The target is a Nif11-like leader peptide family natural product from an unclassified Synechococcus.

Target sequence, possibly a single domain: MQAVPSAPGLMAPERTVHTSLDDLHALQRLASHDPVFAQALKNTGSTHAAASLAARHGLHVSAESLWRNRGRHGLPTWRG

Starting nanobody, numbered sequentially like the target: QVQLQESGGGLVQAGGSLRLSCAASGSSLTIKYMDWDRQAPGKQRELVATITSDGTLKYADSVKGRFTISRDNAKNTVYLQMNSLKPEDTAVYYCNALIRPGGEYSRYYWGQGTQVTVSS

Structure prediction before any mutation:
Amino acid sequence: MQAVPSAPGLMAPERTVHTSLDDLHALQRLASHDPVFAQALKNTGSTHAAASLAARHGLHVSAESLWRNRGRHGLPTWRG
Amino acid sequence: QVQLQESGGGLVQAGGSLRLSCAASGSSLTIKYMDWDRQAPGKQRELVATITSDGTLKYADSVKGRFTISRDNAKNTVYLQMNSLKPEDTAVYYCNALIRPGGEYSRYYWGQGTQVTVSS
């Protein structure tokens, strides 16, 4: 098997267009420029809930990345 | 459903100009803000310019005075006018936008990219 047909996620162009770091930066800009979103993000109870909220807005960031960047560039401080 | 399509890229000599366009396809769209990013081979993607719905404009220092971002809400299109181009501006340029369809959640959409090559 020369070219393995990948699962749709592996062949999907979304990962060839941008990285998770790019999504984090976009999330920070969204939080800085959209007060409704900023409040919703602040109201999450964990980085996992925040990651889920980001995904609903098309941004794919990990809970770990959010935790590492808590309190910076528009991101809230979660208690973990 | 919603897609962003960049156009206007190409090959240009140093000192030249190009105008990039980014059109959002879909019905009942409101563009909340829009970024132009660029990425040269082997480098991180970097922000070039931003326009928000309230008209605030921001530019990377490396492009201030040379690039201008603007939009045409009737066409759901955002433009990047690039003047006085330099070889270091060579990159794939992406438009990305926060778009709110009809009172739904705003979502962030990523463009496909258009190549800009500036030769000396």

All structures and binding outcomes here are computed predictions, untested by experiment.

## Variant 1: Y105E and R107S

With Y105E and R107S, the binder is expected to bind far less tightly. In its CDR3 loop, Y105 originally rests against target R56, while R107 hydrogen-bonds to the R56 backbone and lies against target H57. The variant has no reliable modelled position on the target. Shorter side chains may leave the loop unsupported, but neither change can be singled out.

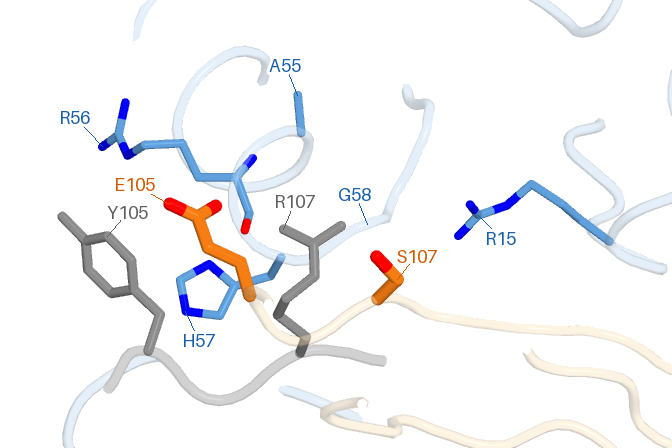
Y105E and R107S near target R56 and H57, with old side chains in gray, new ones in orange and target residues in blue. These views use one predicted model apiece and draw its polar contacts as dashes; the text counts only contacts that most of the models share.

## Variant 2: K32N and R107W

The predicted consequence of K32N and R107W is greatly weakened binding. Binder K32, in CDR1, has no consistent contact to lose, whereas tryptophan replaces the flexible R107 with a rigid ring system. A poor fit beside target R56 and H57 is plausible, although no trustworthy complex emerges to confirm it.

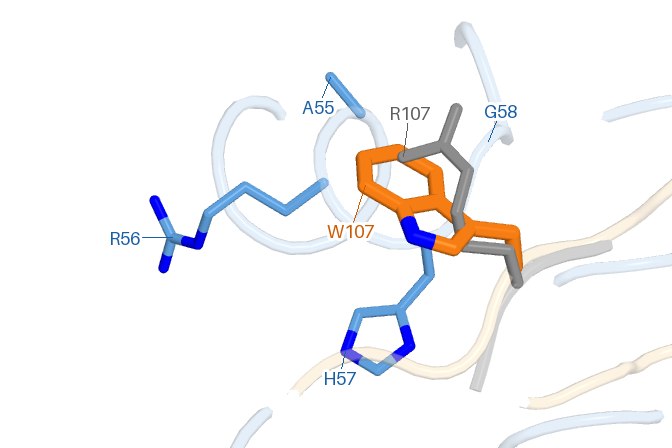
R107W laid onto the earlier design's pose, beside target A55 to G58.

## Variant 3: Y108L

Carrying Y108L, the binder is predicted to engage the target much less readily. Its CDR3 tyrosine touches target A26 and L59, hydrogen-bonds to target R29 and pairs backbone to backbone with target H57. Leucine leaves the binder without a well-defined placement, suggesting that hydrophobicity alone cannot replace the tyrosine's broad ring and reach.

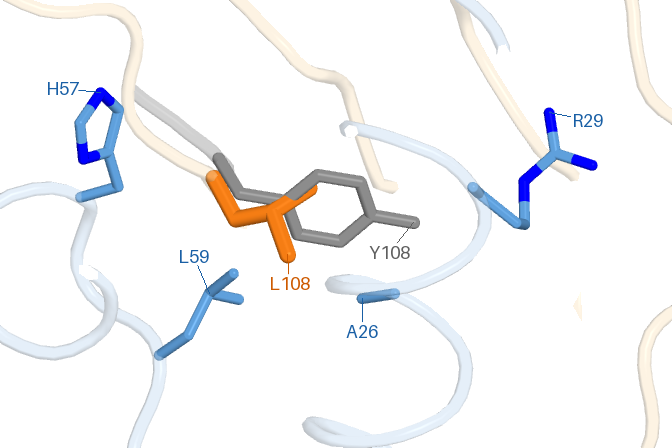
Y108L with target A26, R29, H57 and L59.

## Variant 4: T50L

With T50L, the binder is expected to bind more tightly. The CDR2 threonine makes no lasting contact, but leucine reaches target H33, probably because its longer nonpolar side chain can cover part of the ring. Binder Y108 also trades its hydrogen bond to target R29 for contact with target L30. This variant becomes the current lead.

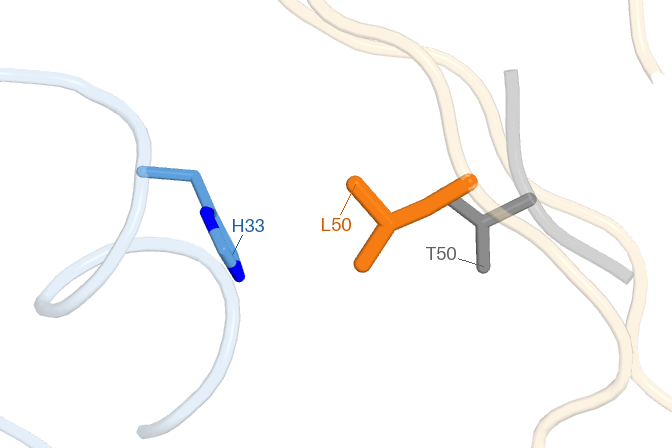
T50L beside target H33.

## Variant 5: L98N

L98N results in weaker predicted binding. Both leucine and asparagine at this CDR3 position touch target L30, so the cost may lie in holding a polar amide against a hydrocarbon. Binder K32 gains a salt bridge to target D34 and Y108 recovers its bond to target R29, but binder Y94 and Y108 lose target V17 and L30, respectively. The current lead stands.

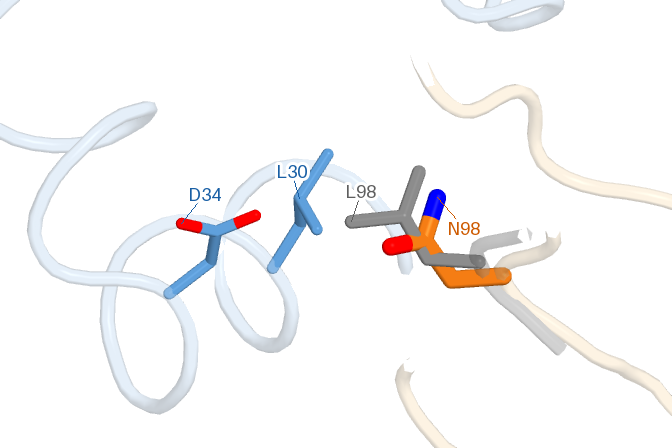
L98N with target L30 and D34.

## Variant 6: D35N and Y108G

Given D35N and Y108G, the binder is predicted to associate far less readily. Asparagine removes the charge with which D35, in CDR1, forms a salt bridge to target R29. Glycine removes the ring that spans target A26, L30 and L59. No dependable binding geometry remains, and either loss could be responsible.

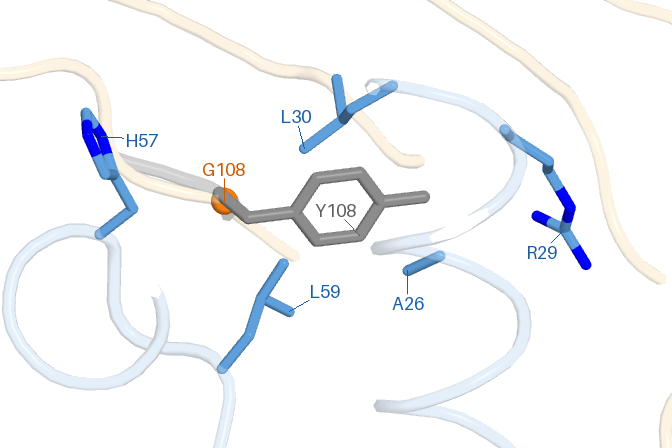
Y108G laid onto the earlier design's pose, among target A26, R29, L30, H57 and L59.

## Variant 7: R107S and Y108G

With R107S and Y108G, the binder is expected to bind much less tightly, and its placement is again uncertain. In the current lead, R107 only grazes target A55 to G58, while Y108 is closely engaged. Together with variant 3, this makes loss of the tyrosine the likelier cause.

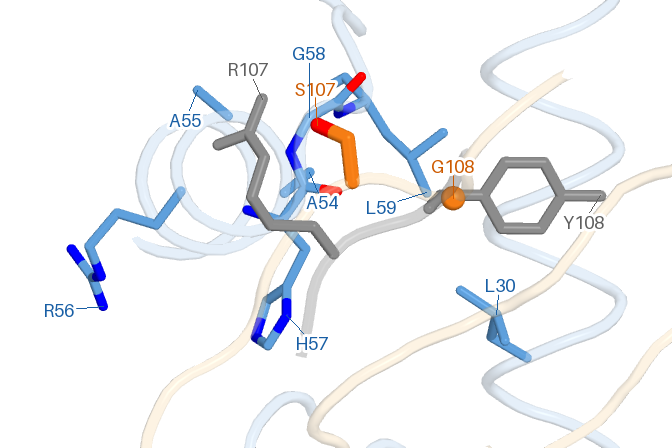
R107S and Y108G laid onto the earlier design's pose, near target L30 and A54 to L59.

## Variant 8: D35S, L50I and R107Y

The computed consequence of D35S, L50I and R107Y is severely weakened binding. Serine forfeits the salt bridge to target R29, isoleucine reshapes the side chain touching target H33, and tyrosine adds a ring where R107 brushes the target. Without a credible complex, these effects cannot be separated.

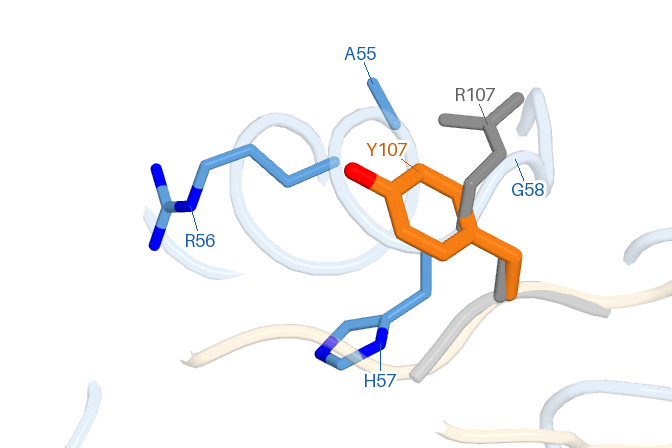
R107Y laid onto the earlier design's pose, beside target A55 to G58.

## Variant 9: Y33F, Y105L and Y108L

Bearing Y33F, Y105L and Y108L, the binder is predicted to bind far less readily, with no convincing pose. In the current lead, binder Y33 in CDR1 touches target L30, and Y105 lies against target R56 and H57. Because Y108L alone has a similar effect in variant 3, the result says little about the other changes.

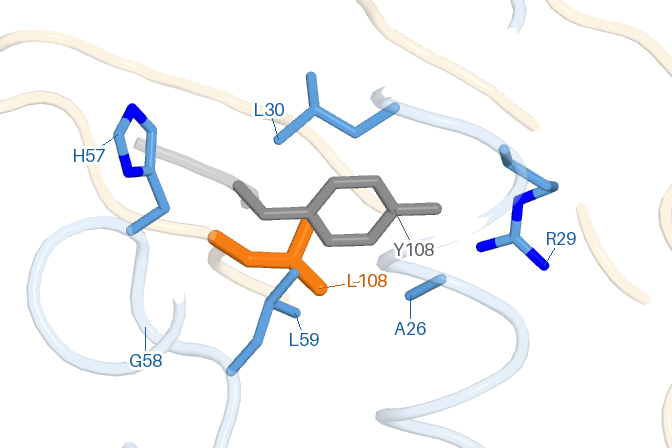
Y108L with target A26, R29, L30 and H57 to L59.

## Variant 10: K32N, Y33F and L57T

With K32N, Y33F and L57T, tighter binding is expected, and the variant becomes the current lead. Binder F33 keeps the tyrosine's contact with target L30 and adds R29, whose aliphatic stem may suit a nonpolar ring. N32, like the lysine, only skims target D34, and binder position 57 in CDR2 still has no stable contact.

Binder Y108 regains its hydrogen bond to target R29 but leaves L30, and Y105 loses target H57. Y33F offers the most visible explanation, though it is not tested alone.

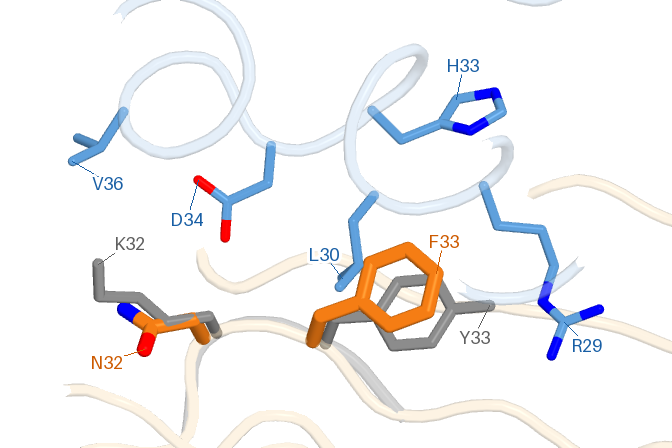
Y33F and K32N near target R29, L30, H33, D34 and V36.

## Variant 11: L98G

L98G results in roughly preserved predicted binding. Glycine gives up most of the contact with target L30, and the binder shifts. Its N32 now hydrogen-bonds to target D34, and its D35 and L50 settle against target R29. In exchange, binder Y105 leaves target R56, and Y108 loses target L59 and the backbone bond to H57. Gains and losses appear to balance, and the current lead is retained.

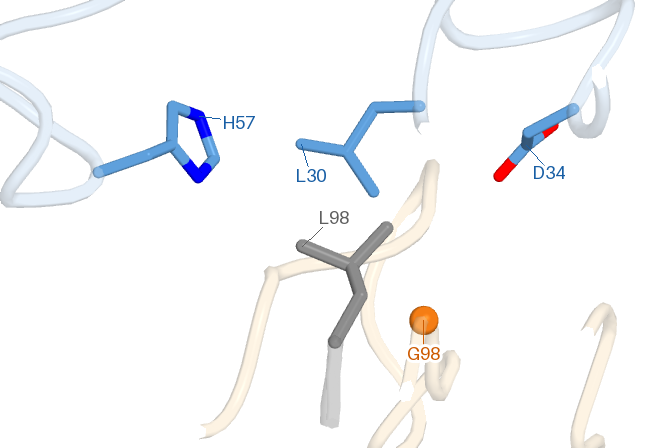
L98G with target L30, D34 and H57.

## Variant 12: D35E and R107L

Carrying D35E and R107L, the binder is predicted to bind less readily. Glutamate keeps the salt bridge to target R29 and adds packing against it, while binder Y108 regains target L30. Leucine still touches target H57 but cannot reproduce the arginine's hydrogen bond to the R56 backbone. That bond may matter in this pose, although the changes are not separated.

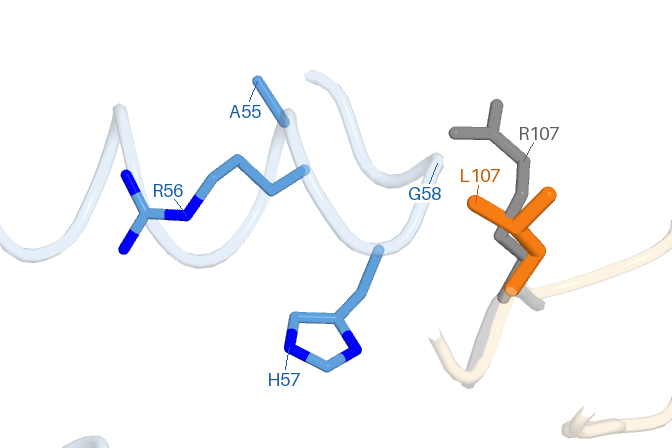
R107L beside target A55 to G58.

## Variant 13: E104V

With E104V, the binder is expected to bind less tightly. Neither residue at this CDR3 position holds a steady contact, and the only difference at the interface is that binder Y108 gains target L30. The contacts do not explain the decline, and the current lead is unchanged.

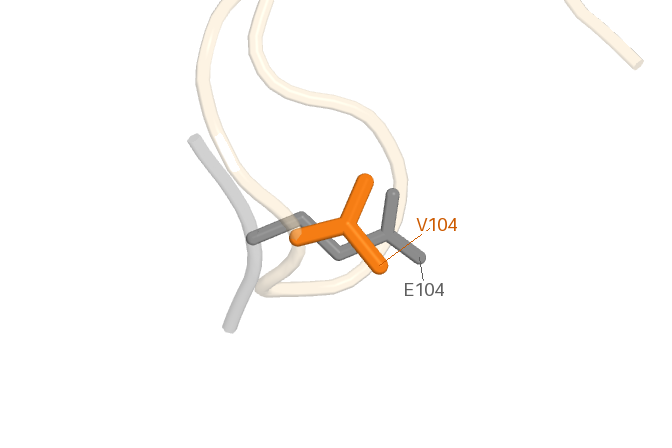
E104V, with no target residue close enough to be drawn.

## Variant 14: L98G and R107L

The predicted consequence of L98G and R107L is strengthened binding, making this the current lead. G98 hardly meets target L30, and L107 keeps target H57 without the bond to R56. The pose shifts much as in variant 11: binder D35 and L50 close on target R29, while Y108 releases target L59 and the H57 backbone. Binder Y105 now moves from target R56 onto V36.

Since L98G alone is neutral, R107L supplies the advantage when G98 is present. Leucine may suit the shifted loop better than arginine, which would help reconcile this result with variant 12.

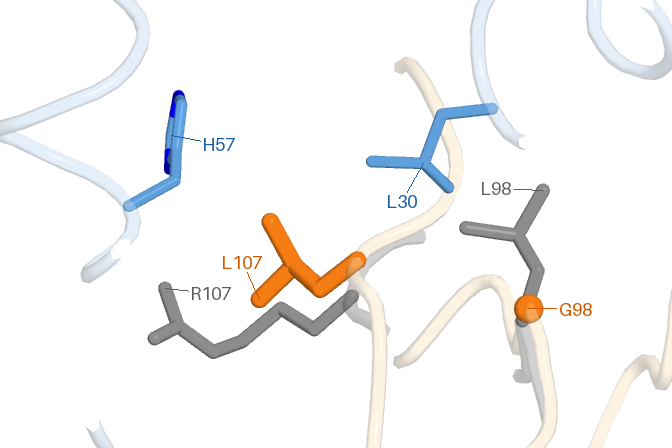
L98G and R107L near target L30 and H57, with the old binder laid onto the new pose.

## Variant 15: Y105V and S106G

Given Y105V and S106G, the binder is predicted to engage the target less readily. In the current lead, Y105 covers target V36, F37, A40 and H57 and hydrogen-bonds to H57; valine retains only the H57 packing. Neighbouring S106 bonds to target D34 through both backbone and side chain, whereas glycine merely brushes D34 and H57. Both losses probably contribute, and a new contact between binder N32 and target D34 does not compensate.

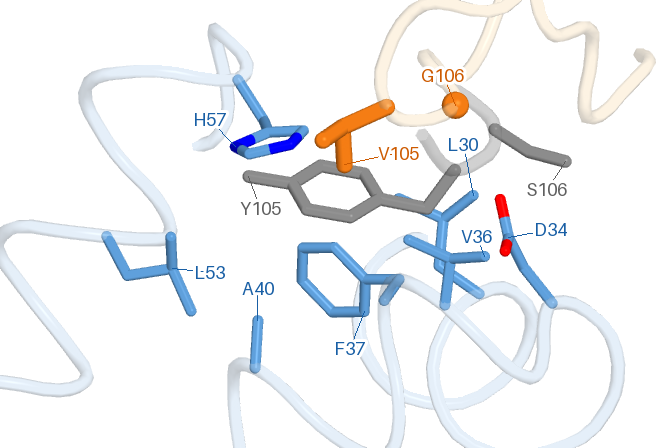
Y105V and S106G near target D34, V36, F37, A40 and H57.

## Variant 16: D35E

With D35E, the binder is expected to bind about as tightly. Glutamate preserves both the salt bridge and the packing with target R29, although binder Y108 loses its hydrogen bond and packing there. Either acid appears adequate in this pose, and the current lead keeps D35.

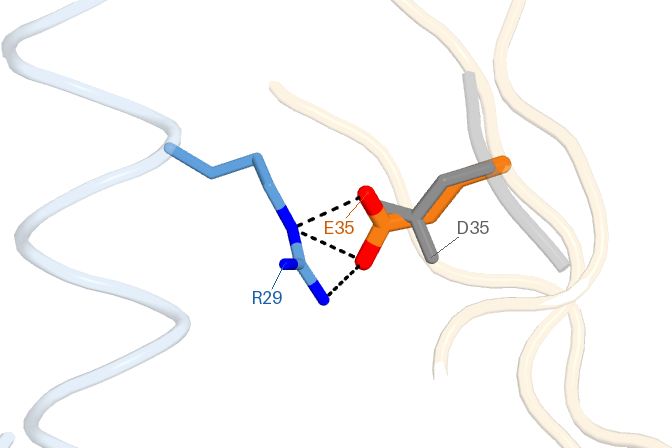
D35E beside target R29.

## Variant 17: D35E and P101V

D35E and P101V result in stronger predicted binding, and the variant becomes the current lead. E35 again holds target R29 as binder Y108 releases it, and framework R45 regains a salt bridge to target D22. Comparison with variant 16 credits P101V, at least alongside E35. Neither proline nor valine contacts the target steadily, so the effect may arise indirectly from a less constrained CDR3 backbone.

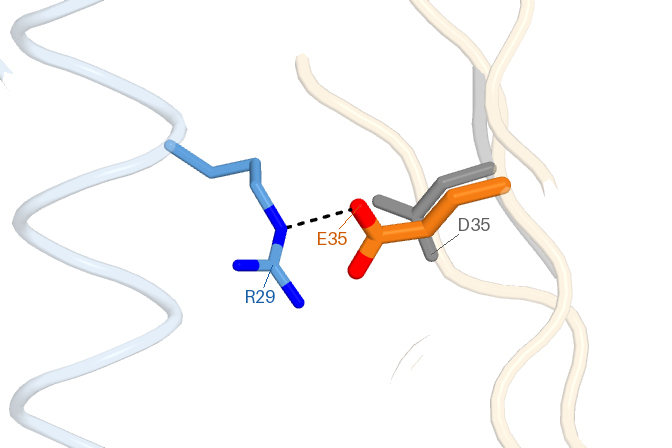
D35E with target R29.

## The final design and the target's preferences

Variant 17 is the best design overall, with a confidently modelled interface and far stronger predicted binding than the start. It carries K32N, Y33F, D35E, T50L, L57T, L98G, P101V and R107L.

Final sequence: QVQLQESGGGLVQAGGSLRLSCAASGSSLTINFMEWDRQAPGKQRELVALITSDGTTKYADSVKGRFTISRDNAKNTVYLQMNSLKPEDTAVYYCNAGIRVGGEYSLYYWGQGTQVTVSS

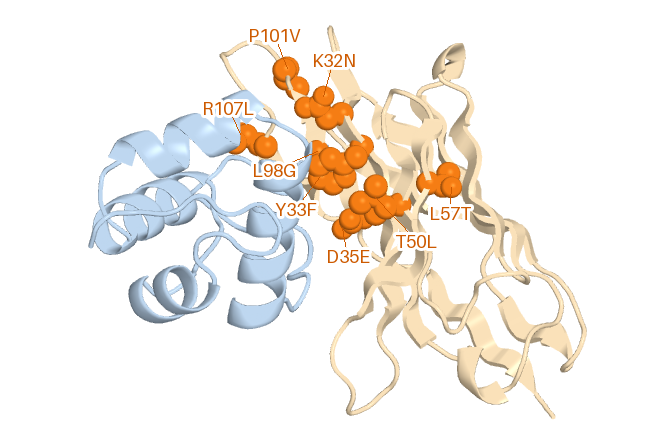
The final complex, with the target in pale blue, the binder in pale orange and side chains that differ from the start as orange spheres.

The predictions favor surrounding target R29 with both charge and nonpolar surface. Binder E35 and D37 form salt bridges to it, and F33, L47 and L50 pack against it, with F33 and L50 also covering target H33. Binder N32 and S106 provide small polar partners for target D34. Framework R45 and W110, never varied, hold the region around target D22.

In CDR3, the predictions favor tyrosine at 108, against target A26 and L30, and at 105, across target V36, F37, A40 and H57. Glycine at 98 with leucine at 107 suits the shifted pose, and valine is preferred to proline at 101.

They argue against replacing Y108 with leucine or glycine, placing asparagine at binder position 98, and introducing valine at 104. Shrinking Y105 and S106, removing the acid at 35, and placing serine or an aromatic ring at 107 also appear unfavorable, although that evidence comes only from combined changes.